# Shaping an antibody against a CopC domain protein

The target is a CopC domain-containing protein from Halomonadaceae: MVALVLALSLLSQTLWAHAHITDTHPPDGALLEQAPDTLVLQFDSPIRITQFDVSGPQGAVELSEDPTGPLAEEHTAMPAAALKAGDYQVVWRGIAEDGHTMSGDYRFTIQE

The starting antibody Fv, with heavy (H:) and light (L:) chains each numbered sequentially: VH: QVQLQESGPGLVKPSQTLSLTCSFSGFSLSDDNLGVGWIRQPSGKGLEWLAYIFADDLKFYNPSLKSRLTISKDTSKNQVSLKITSVTAADTAVYFCARDTKLYFDYWGQGTLVTVSS VL: DIQMTQSTSSLSASVGDRVTITCRASQRIDNVLAWYQQKPGKAVKLLIYYASRLQSGVPSRFSGSGSGTDYTLTISSLQQEDFATYFCQQYEDYPATFGQGTKLEIK

The two are predicted to dock like this:
Amino acid sequence: MVALVLALSLLSQTLWAHAHITDTHPPDGALLEQAPDTLVLQFDSPIRITQFDVSGPQGAVELSEDPTGPLAEEHTAMPAAALKAGDYQVVWRGIAEDGHTMSGDYRFTIQE
Amino acid sequence: QVQLQESGPGLVKPSQTLSLTCSFSGFSLSDDNLGVGWIRQPSGKGLEWLAYIFADDLKFYNPSLKSRLTISKDTSKNQVSLKITSVTAADTAVYFCARDTKLYFDYWGQGTLVTVSS
Amino acid sequence: DIQMTQSTSSLSASVGDRVTITCRASQRIDNVLAWYQQKPGKAVKLLIYYASRLQSGVPSRFSGSGSGTDYTLTISSLQQEDFATYFCQQYEDYPATFGQGTKLEIK
């Protein structure tokens, strides 16, 4: 009984080593009737975002402020101008407190 | 204008602790977007990243050296310090500090030579 | 660790030449790469970040390209002040690593 409890406690320590993305705004794969005012990454533990690139139907999207910055669970970006109709991709990268790097992407579509 | 300048002892004996200071101007580590890193270059060799520290006190060390490195900051003095314990001749290098925002270094100091010799 | 290889350690060219310096990563780094210029006695200069983005204040004769594992720095018309050593750096994964450098010598 004691050995099983020790094994479980060692296992739980390894499971808390990494951050995971828990949500995006817009949601991945969303089909939207209106352009979003903000783009958001949400994580289950703090991460420093080191890259946040948005591409759309006319190429790279300029942001009014770079969402990269200090260690946080939520990171927000604002487009410099209203997004036009079309397909968008967000590519992001980050680094957790333990030095583990991670990356991902999500997509959304704005209807005409 | 962003400027960084390294200062160090020049000569350190083996087994001692090497202490380096980066003094900078034109930015502050009160800005949560910024950090400072240390990079070294042994004579005739490539660059080796050592450590960096961000304004929120997030720190990373080169795993090959982690047990010997300590990085710290003094935000009010615009200074970042690096200590390397138990130095050997392999630690002889030019040491640079540089500003970091997104894990690359946009402004560098001129470097300071540290020689480890008896 | 991701190893960065600059296969050419030294390269000679004349003022006005187009020069290309290459850098290869041991695994895909997806454009998470910077280029630096190092001159003796001077601070190292960032030239390019994210493989192809020109740092503010860097002359437009410098450009970067590449993808996956293979990256290049190009100087479109070499100037006398471009005599220097050029390093690539990946920042895709921890720890950050650099190429060994390419020394550009002007004939």
């Amino acid at each position: 009984m004691v050995a099983l409890v020790l094994a479980l406690s060692l296992l739980s320590q390894t499971l808390w080593a990494h951050a995971h993305i828990t949500d995006t705004h817009p949601p991945d794969g969303a089909l939207l009737e209106q352009a979003p005012d903000t783009l958001v990454l949400q994580f289950d533990s703090p991460i420093r975002i080191t890259q946040f690139d948005v591409s759309g139907p006319q190429g790279a999207v300029e942001l009014s402020e770079d969402p990269t910055g200090p260690l946080a669970e939520e990171h927000t970006a604002m487009p410099a101008a209203a997004l036009k109709a079309g397909d968008y991709q967000v590519v992001w990268r980050g680094i957790a407190e333990d030095g583990h790097t991670m990356s991902g992407d999500y997509r959304f579509t704005i209807q005409e | 204008q962003v400027q960084l300048q390294e200062s160090g002892p020049g000569l350190v004996k083996p087994s001692q602790t090497l202490s380096l200071t980066c003094s900078f101007s034109g930015f502050s580590l009160s800005d949560d977007n910024l950090g400072v890193g240390w990079i070294r270059q042994p004579s005739g060799k490539g660059l080796e990243w050592l450590a960096y520290i961000f304004a929120d006190d997030l720190k990373f060390y080169n795993p090959s050296l982690k047990s010997r490195l300590t990085i710290s900051k003094d935000t009010s003095k615009n200074q970042v310090s690096l200590k390397i314990t138990s130095v050997t001749a392999a630690d002889t290098a030019v040491y640079f500090c540089a500003r970091d925002t997104k894990l690359y270094f946009d402004y560098w100091g001129q470097g300071t030579l540290v020689t480890v010799s008896s | 660790d991701i190893q960065m290889t600059q296969s050419t350690s030294s390269l000679s060219a004349s003022v006005g030449d187009r020069v290309t310096i290459t850098c290869r990563a041991s695994q895909r780094i997806d454009n998470v790469l910077a280029w630096y210029q190092q001159k003796p006695g001077k601070a190292v200069k960032l030239l390019i970040y994210y493989a192809s983005r020109l740092q503010s204040g860097v002359p437009s004769r410098f450009s970067g390209s590449g993808s996956g594992t293979d990256y290049t720095l190009t100087i479109s018309s070499l100037q006398q002040e471009d005599f220097a050593t050029y390093f690539c750096q990946q920042y895709e994964d921890y720890p950050a690593t650099f190429g060994q450098g390419t020394k550009l010598e002007i004939k």

All structures and binding effects here are computed rather than measured, and may be mistaken.

## The heavy loops at target Arg48

Q: In round 1, can valine in place of H:Asp32, with tyrosine in place of H:Asp56, out-bind the starting design?

A: No, it is predicted to fall short, so the start remains the working design. Both aspartates touch target Pro70. H:Asp32 hydrogen-bonds through its backbone to target Arg48, while H:Asp56 salt-bridges that arginine and bonds to the backbone of target Leu71. The variant cannot be placed reliably, and neither substitution can be blamed alone.

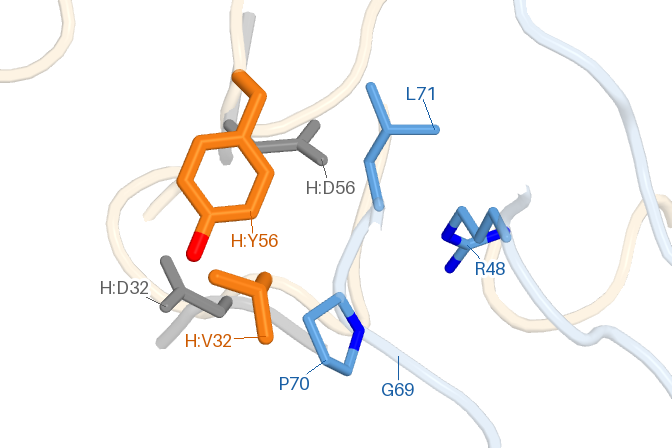
Valine in place of H:Asp32 and tyrosine in place of H:Asp56 near target Arg48, Pro70 and Leu71, with old side chains gray, new ones orange and target residues blue. Throughout, dashed lines are the polar contacts of just the one model drawn; some don't hold up in repeat predictions, and the text doesn't count them.

## The light chain along the target's strands

Q: In round 2, would histidine in place of L:Tyr50 compromise the binder's hold?

A: Unlikely; the predicted hold stays about the same, and tyrosine is retained. Histidine loses the hydrogen bond to the backbone of target Thr50 but still rests against target Gln51, suggesting that ring packing matters more here.

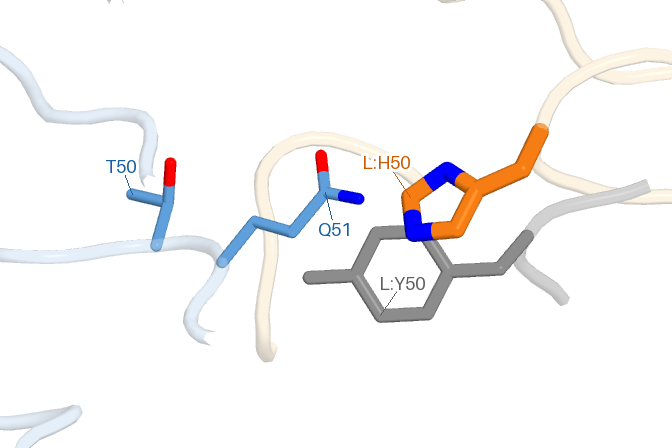
Histidine in place of L:Tyr50 beside target Thr50 and Gln51.

Q: How would binding shift in round 3, with phenylalanine in place of L:Glu92?

A: It is predicted to strengthen, and L:Phe92 joins the working design. Glutamate forms a salt bridge with target Arg93. Phenylalanine instead lies against that arginine, while its backbone hydrogen-bonds to target Arg93 and Thr101. An aromatic face suits arginine's flat charged group, and may be worth more than an ion pair competing with water.

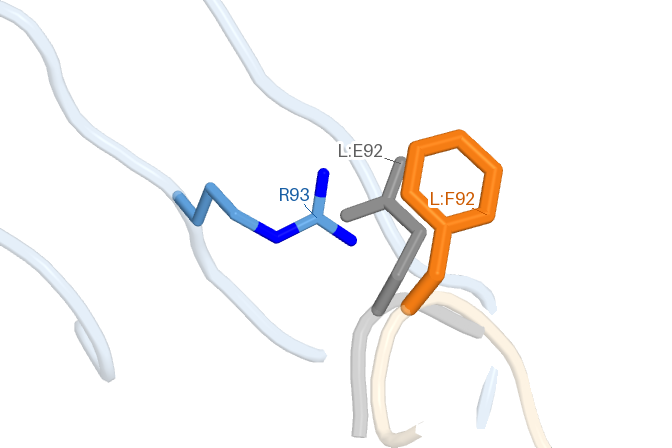
Phenylalanine in place of L:Glu92 beside target Arg93.

## Around target Arg48, Thr50 and Ile95

Q: True or false for round 4: glutamate in place of H:Asp32, with tyrosine in place of H:Leu103, would boost affinity?

A: False; predicted affinity drops sharply, and both are discarded. H:Asp32 meets target Arg48 and Pro70, and H:Leu103 nestles against target Thr50 and Ile95. Tyrosine may be too bulky there, but with paired changes and no dependable structure, that is conjecture.

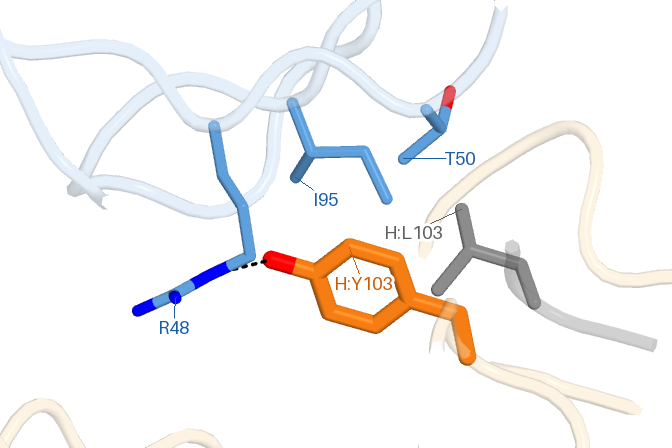
Tyrosine in place of H:Leu103 near target Arg48, Thr50 and Ile95.

Q: How does round 5's tyrosine in place of H:Phe54 change binding?

A: It severely erodes predicted binding, so phenylalanine stays. The original ring leans on target Arg48. Tyrosine adds only a hydroxyl, yet the variant's position becomes uncertain, and the contacts do not explain why.

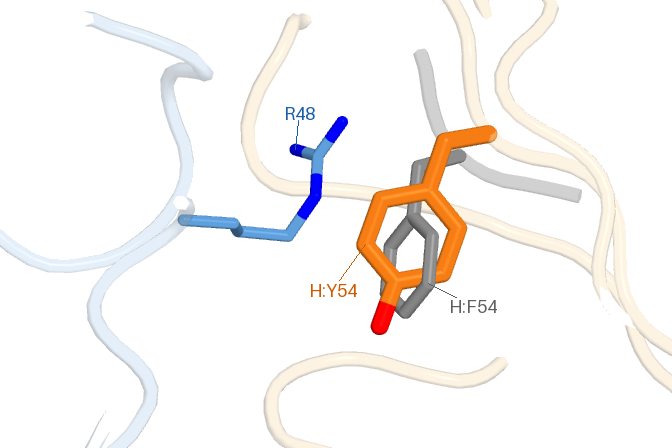
Tyrosine in place of H:Phe54 beside target Arg48.

Q: Up, down or flat: where does binding go in round 6, with isoleucine in place of H:Asp56?

A: Far down, by prediction, and aspartate is kept. Isoleucine's side chain can neither pair with target Arg48 nor hydrogen-bond to the backbone of target Leu71. No trustworthy complex emerges, but losing that polar chemistry is a plausible cause.

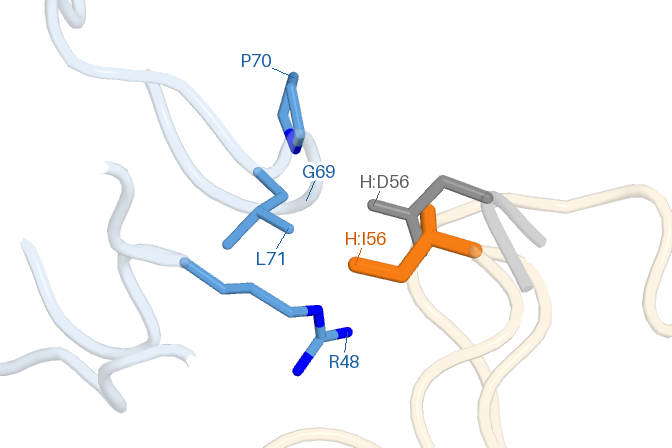
Isoleucine in place of H:Asp56 near target Arg48, Pro70 and Leu71.

Q: Can round 7's variant, with tyrosine in place of H:Phe60 and isoleucine in place of H:Leu103, out-bind the working design?

A: No, it is predicted to fall far short and is dropped. Both original residues touch target Ile95, with H:Phe60 also reaching target Gly99 and H:Leu103 target Thr50. An added hydroxyl or altered branching could upset this packing, though the new contacts are unresolved.

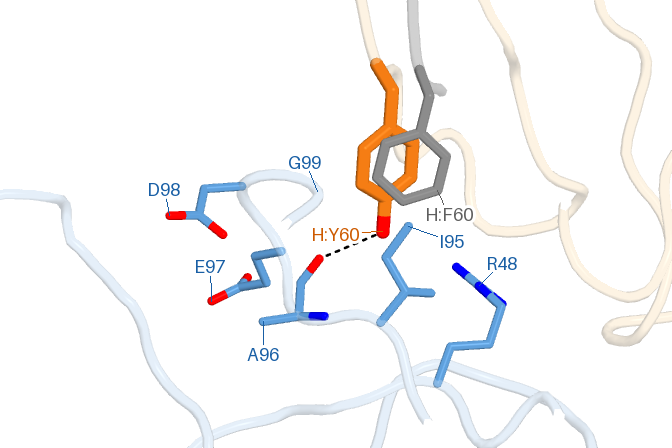
Tyrosine in place of H:Phe60 near target Ile95, Ala96 and Gly99.

Q: In round 8, would phenylalanine in place of H:Leu58, with leucine in place of L:Arg53, compromise the hold?

A: Yes, the predicted loss is large, and neither is kept. H:Leu58 fits among target Arg48, Leu71 and Glu97, while L:Arg53 salt-bridges target Asp53. Crowding, lost charge or both may be responsible; the modelled complex is too uncertain to say.

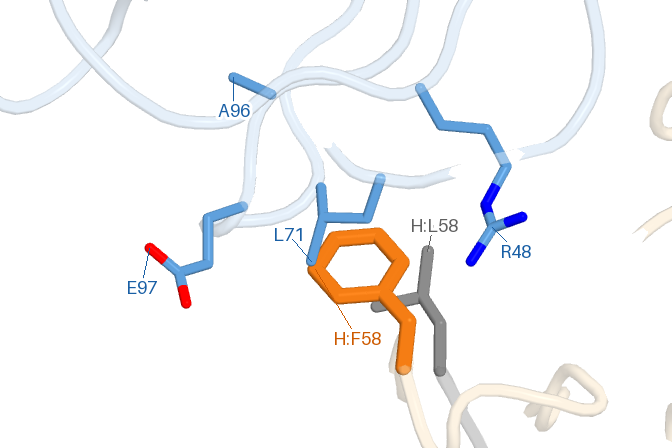
Phenylalanine in place of H:Leu58 near target Arg48, Leu71 and Glu97.

Q: How would binding shift if, in round 9, the binder took on asparagine in place of H:Lys102?

A: It is expected to weaken greatly, so lysine remains. Lysine runs along target Thr50 and Thr68 and forms a salt bridge with target Asp66. Short, neutral asparagine probably lacks the necessary reach and charge, although its placement is unclear.

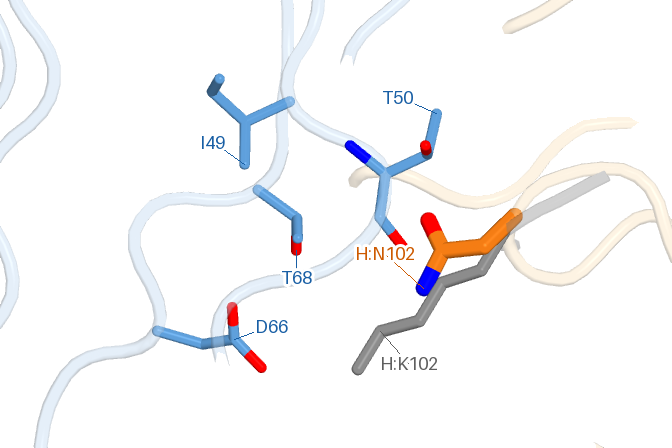
Asparagine in place of H:Lys102, overlaid on the earlier design's pose near target Thr50, Asp66 and Thr68.

Q: True or false for round 10: isoleucine in place of H:Phe54, with glutamine in place of H:Leu58, would raise affinity?

A: False; computed affinity falls steeply, and the working design stands. Both original side chains press against target Arg48. The variant has no well-defined fit, but removing a ring and making its neighbor polar may spoil the arginine's seat.

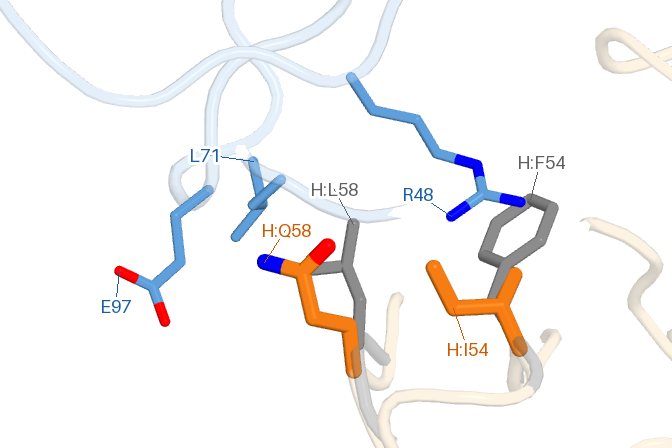
Isoleucine in place of H:Phe54 and glutamine in place of H:Leu58, overlaid on the earlier design's pose near target Arg48, Leu71 and Glu97.

## The light chain at target Thr101 and Asp53

Q: Briefly, what does tyrosine in place of L:Asp93 do to binding in round 11?

A: It greatly weakens predicted binding and is set aside. Aspartate hydrogen-bonds to target Thr101. A large ring may not reproduce that short polar link, though no reliable structure confirms this.

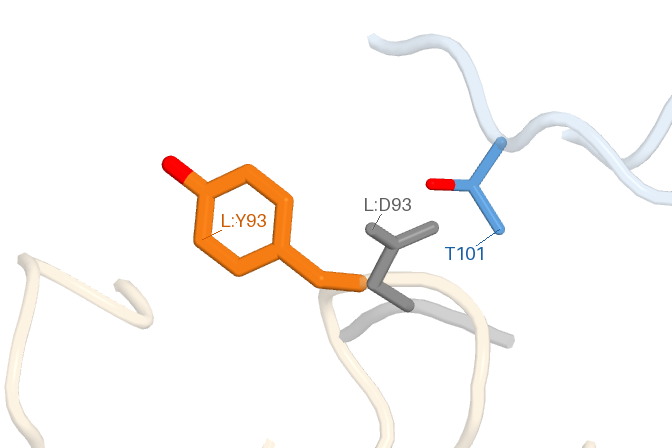
Tyrosine in place of L:Asp93 beside target Thr101.

Q: Up, down or flat: how does tyrosine in place of L:Arg53 affect binding in round 12?

A: Down, in the prediction, so arginine stays. Where tyrosine settles is uncertain, but a neutral ring cannot replace the salt bridge to target Asp53, which probably accounts for the loss.

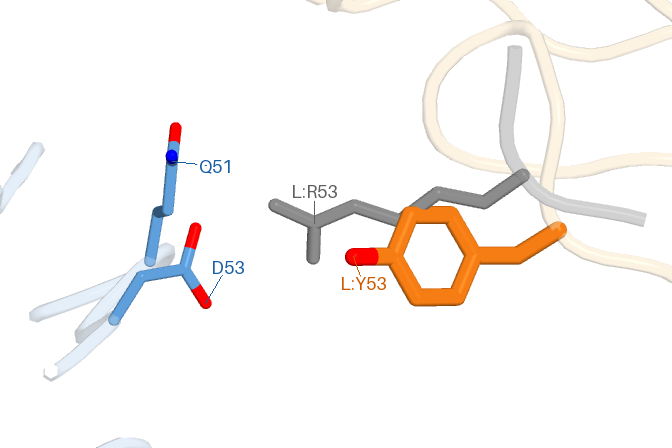
Tyrosine in place of L:Arg53 near target Gln51 and Asp53.

## The target's loops and neighboring strands

Q: In round 13, can lysine in place of H:Asn33, with threonine in place of L:Tyr94, out-bind the working design?

A: Yes, by a wide predicted margin, and both are carried forward. Asparagine only grazes target Arg48, Thr68 and Gly69. Lysine hydrogen-bonds to the backbone of target Asp66 and Thr68, and through its own backbone to target Arg48. Its long, amine-tipped side chain seems well suited to reaching loop carbonyls. Meanwhile, threonine exchanges tyrosine's packing against target Gly99 for a hydrogen bond to that residue's backbone. The credit cannot be divided between them.

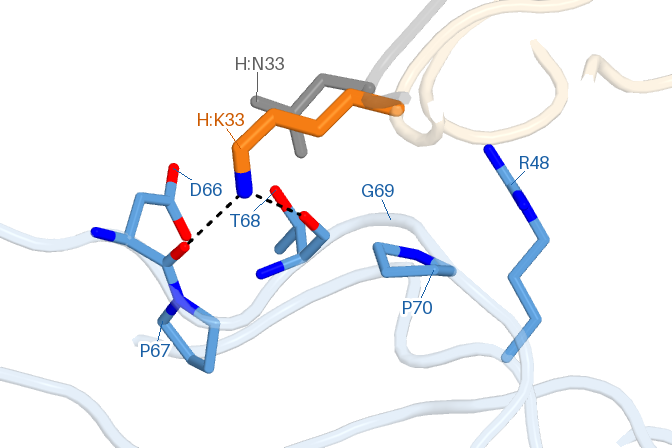
Lysine in place of H:Asn33 near target Arg48, Asp66 and Thr68.

Q: Would round 14's tryptophan in place of L:Asp30, with tyrosine in place of L:Arg53, loosen the hold?

A: Yes, the modelled hold loosens greatly, and both are rejected. L:Asp30 merely brushes target Arg93, whereas L:Arg53 pairs with target Asp53. Neither new ring keeps a consistent target contact. As in round 12, the missing salt bridge probably contributes.

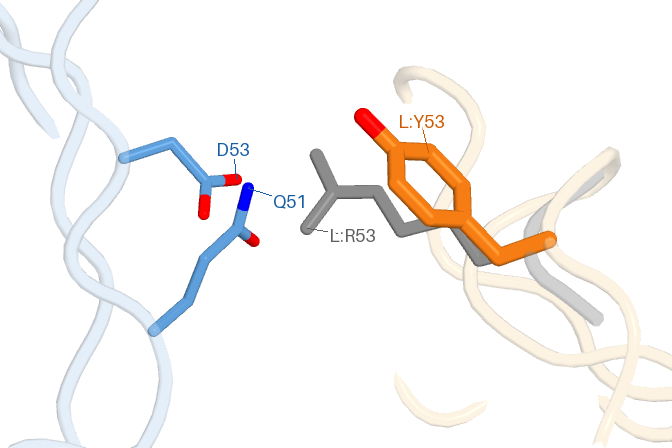
Tyrosine in place of L:Arg53 beside target Gln51 and Asp53.

Q: How would binding shift in round 15, with valine in place of H:Leu34 and tyrosine in place of L:Asp93?

A: It is predicted to weaken sharply, so neither is adopted. Valine, like leucine, only skims target Arg48. Aspartate here lightly touches target Gly99 and Thr101, and tyrosine just the latter. These faint contacts do not explain the drop, though it echoes round 11.

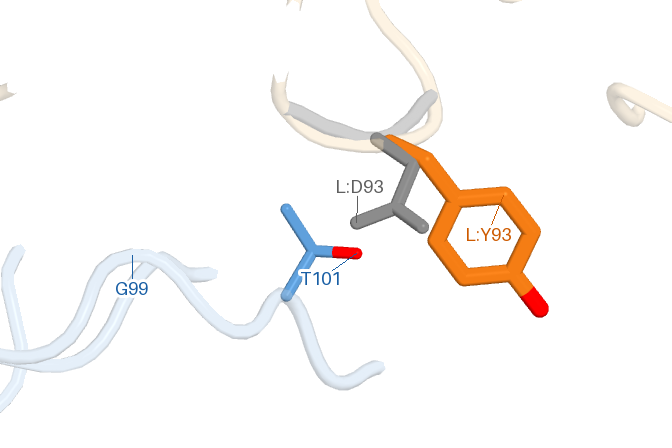
Tyrosine in place of L:Asp93 near target Gly99 and Thr101.

Q: True or false for round 16: leucine in place of L:Thr94 would boost affinity?

A: True, predicted affinity rises, and L:Leu94 enters the working design. It gives up threonine's hydrogen bond to the backbone of target Gly99 and settles against target Ile95. Covering that hydrophobic side chain apparently outweighs the lost bond.

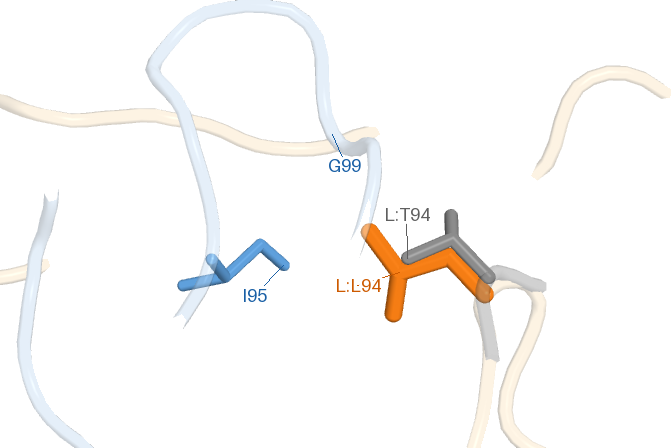
Leucine in place of L:Thr94 near target Ile95 and Gly99.

Q: How does tyrosine in place of H:Phe54 change binding in round 17's working design?

A: It leaves predicted binding about as it is, and phenylalanine stays. Either ring lies against target Arg48. The large loss in round 5 therefore seems to reflect the surrounding design or an uncertain prediction, rather than a fixed intolerance of the hydroxyl.

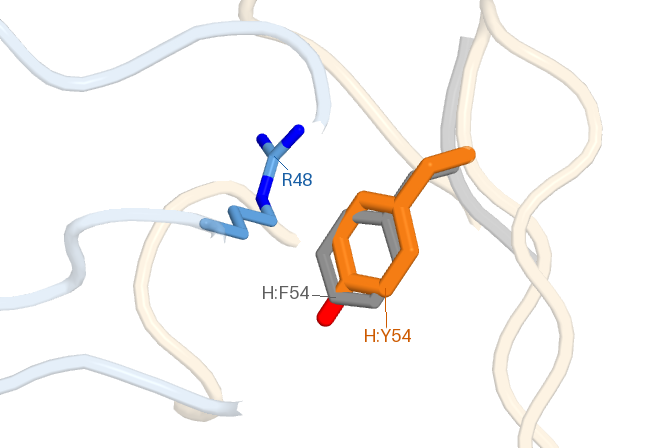
Tyrosine in place of H:Phe54 next to target Arg48.

## The interface as a whole

The best design carries H:Lys33, L:Phe92 and L:Leu94, and is predicted to bind far better than the start, with a confidently modelled interface: VH: QVQLQESGPGLVKPSQTLSLTCSFSGFSLSDDKLGVGWIRQPSGKGLEWLAYIFADDLKFYNPSLKSRLTISKDTSKNQVSLKITSVTAADTAVYFCARDTKLYFDYWGQGTLVTVSS VL: DIQMTQSTSSLSASVGDRVTITCRASQRIDNVLAWYQQKPGKAVKLLIYYASRLQSGVPSRFSGSGSGTDYTLTISSLQQEDFATYFCQQYFDLPATFGQGTKLEIK

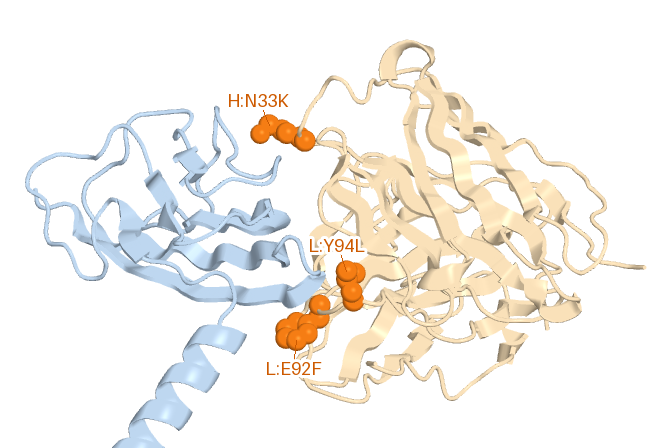
The final complex, with the target pale blue, the binder pale orange and side chains that differ from the start as orange spheres.

Along the target loop from Asp66 to Leu71, the predictions favor charged side chains: H:Lys102 for target Asp66, H:Lys33 for the loop backbone, and H:Asp56 for the backbone of target Leu71, although its earlier salt bridge is absent from the final model. Nearby, H:Asp32 touches target Pro70, while an aromatic ring at H:54 and leucine at H:58 flank target Arg48.

On the strands, they favor hydrophobic packing: H:Phe60 and L:Leu94 at target Ile95, H:Leu103 at target Thr50, and L:Phe92 with L:Val32 at target Arg93. Polar support comes from L:Arg53 opposite target Asp53 and L:Asp93 at target Thr101, while L:50 accepts tyrosine or histidine.

The predictions argue against the neutral replacements tried at H:Asp56, H:Lys102 and L:Arg53, and against tyrosine at L:93. Changes at H:Asp32, H:Leu58, H:Phe60 and H:Leu103 also warrant caution, though that evidence comes only from paired substitutions.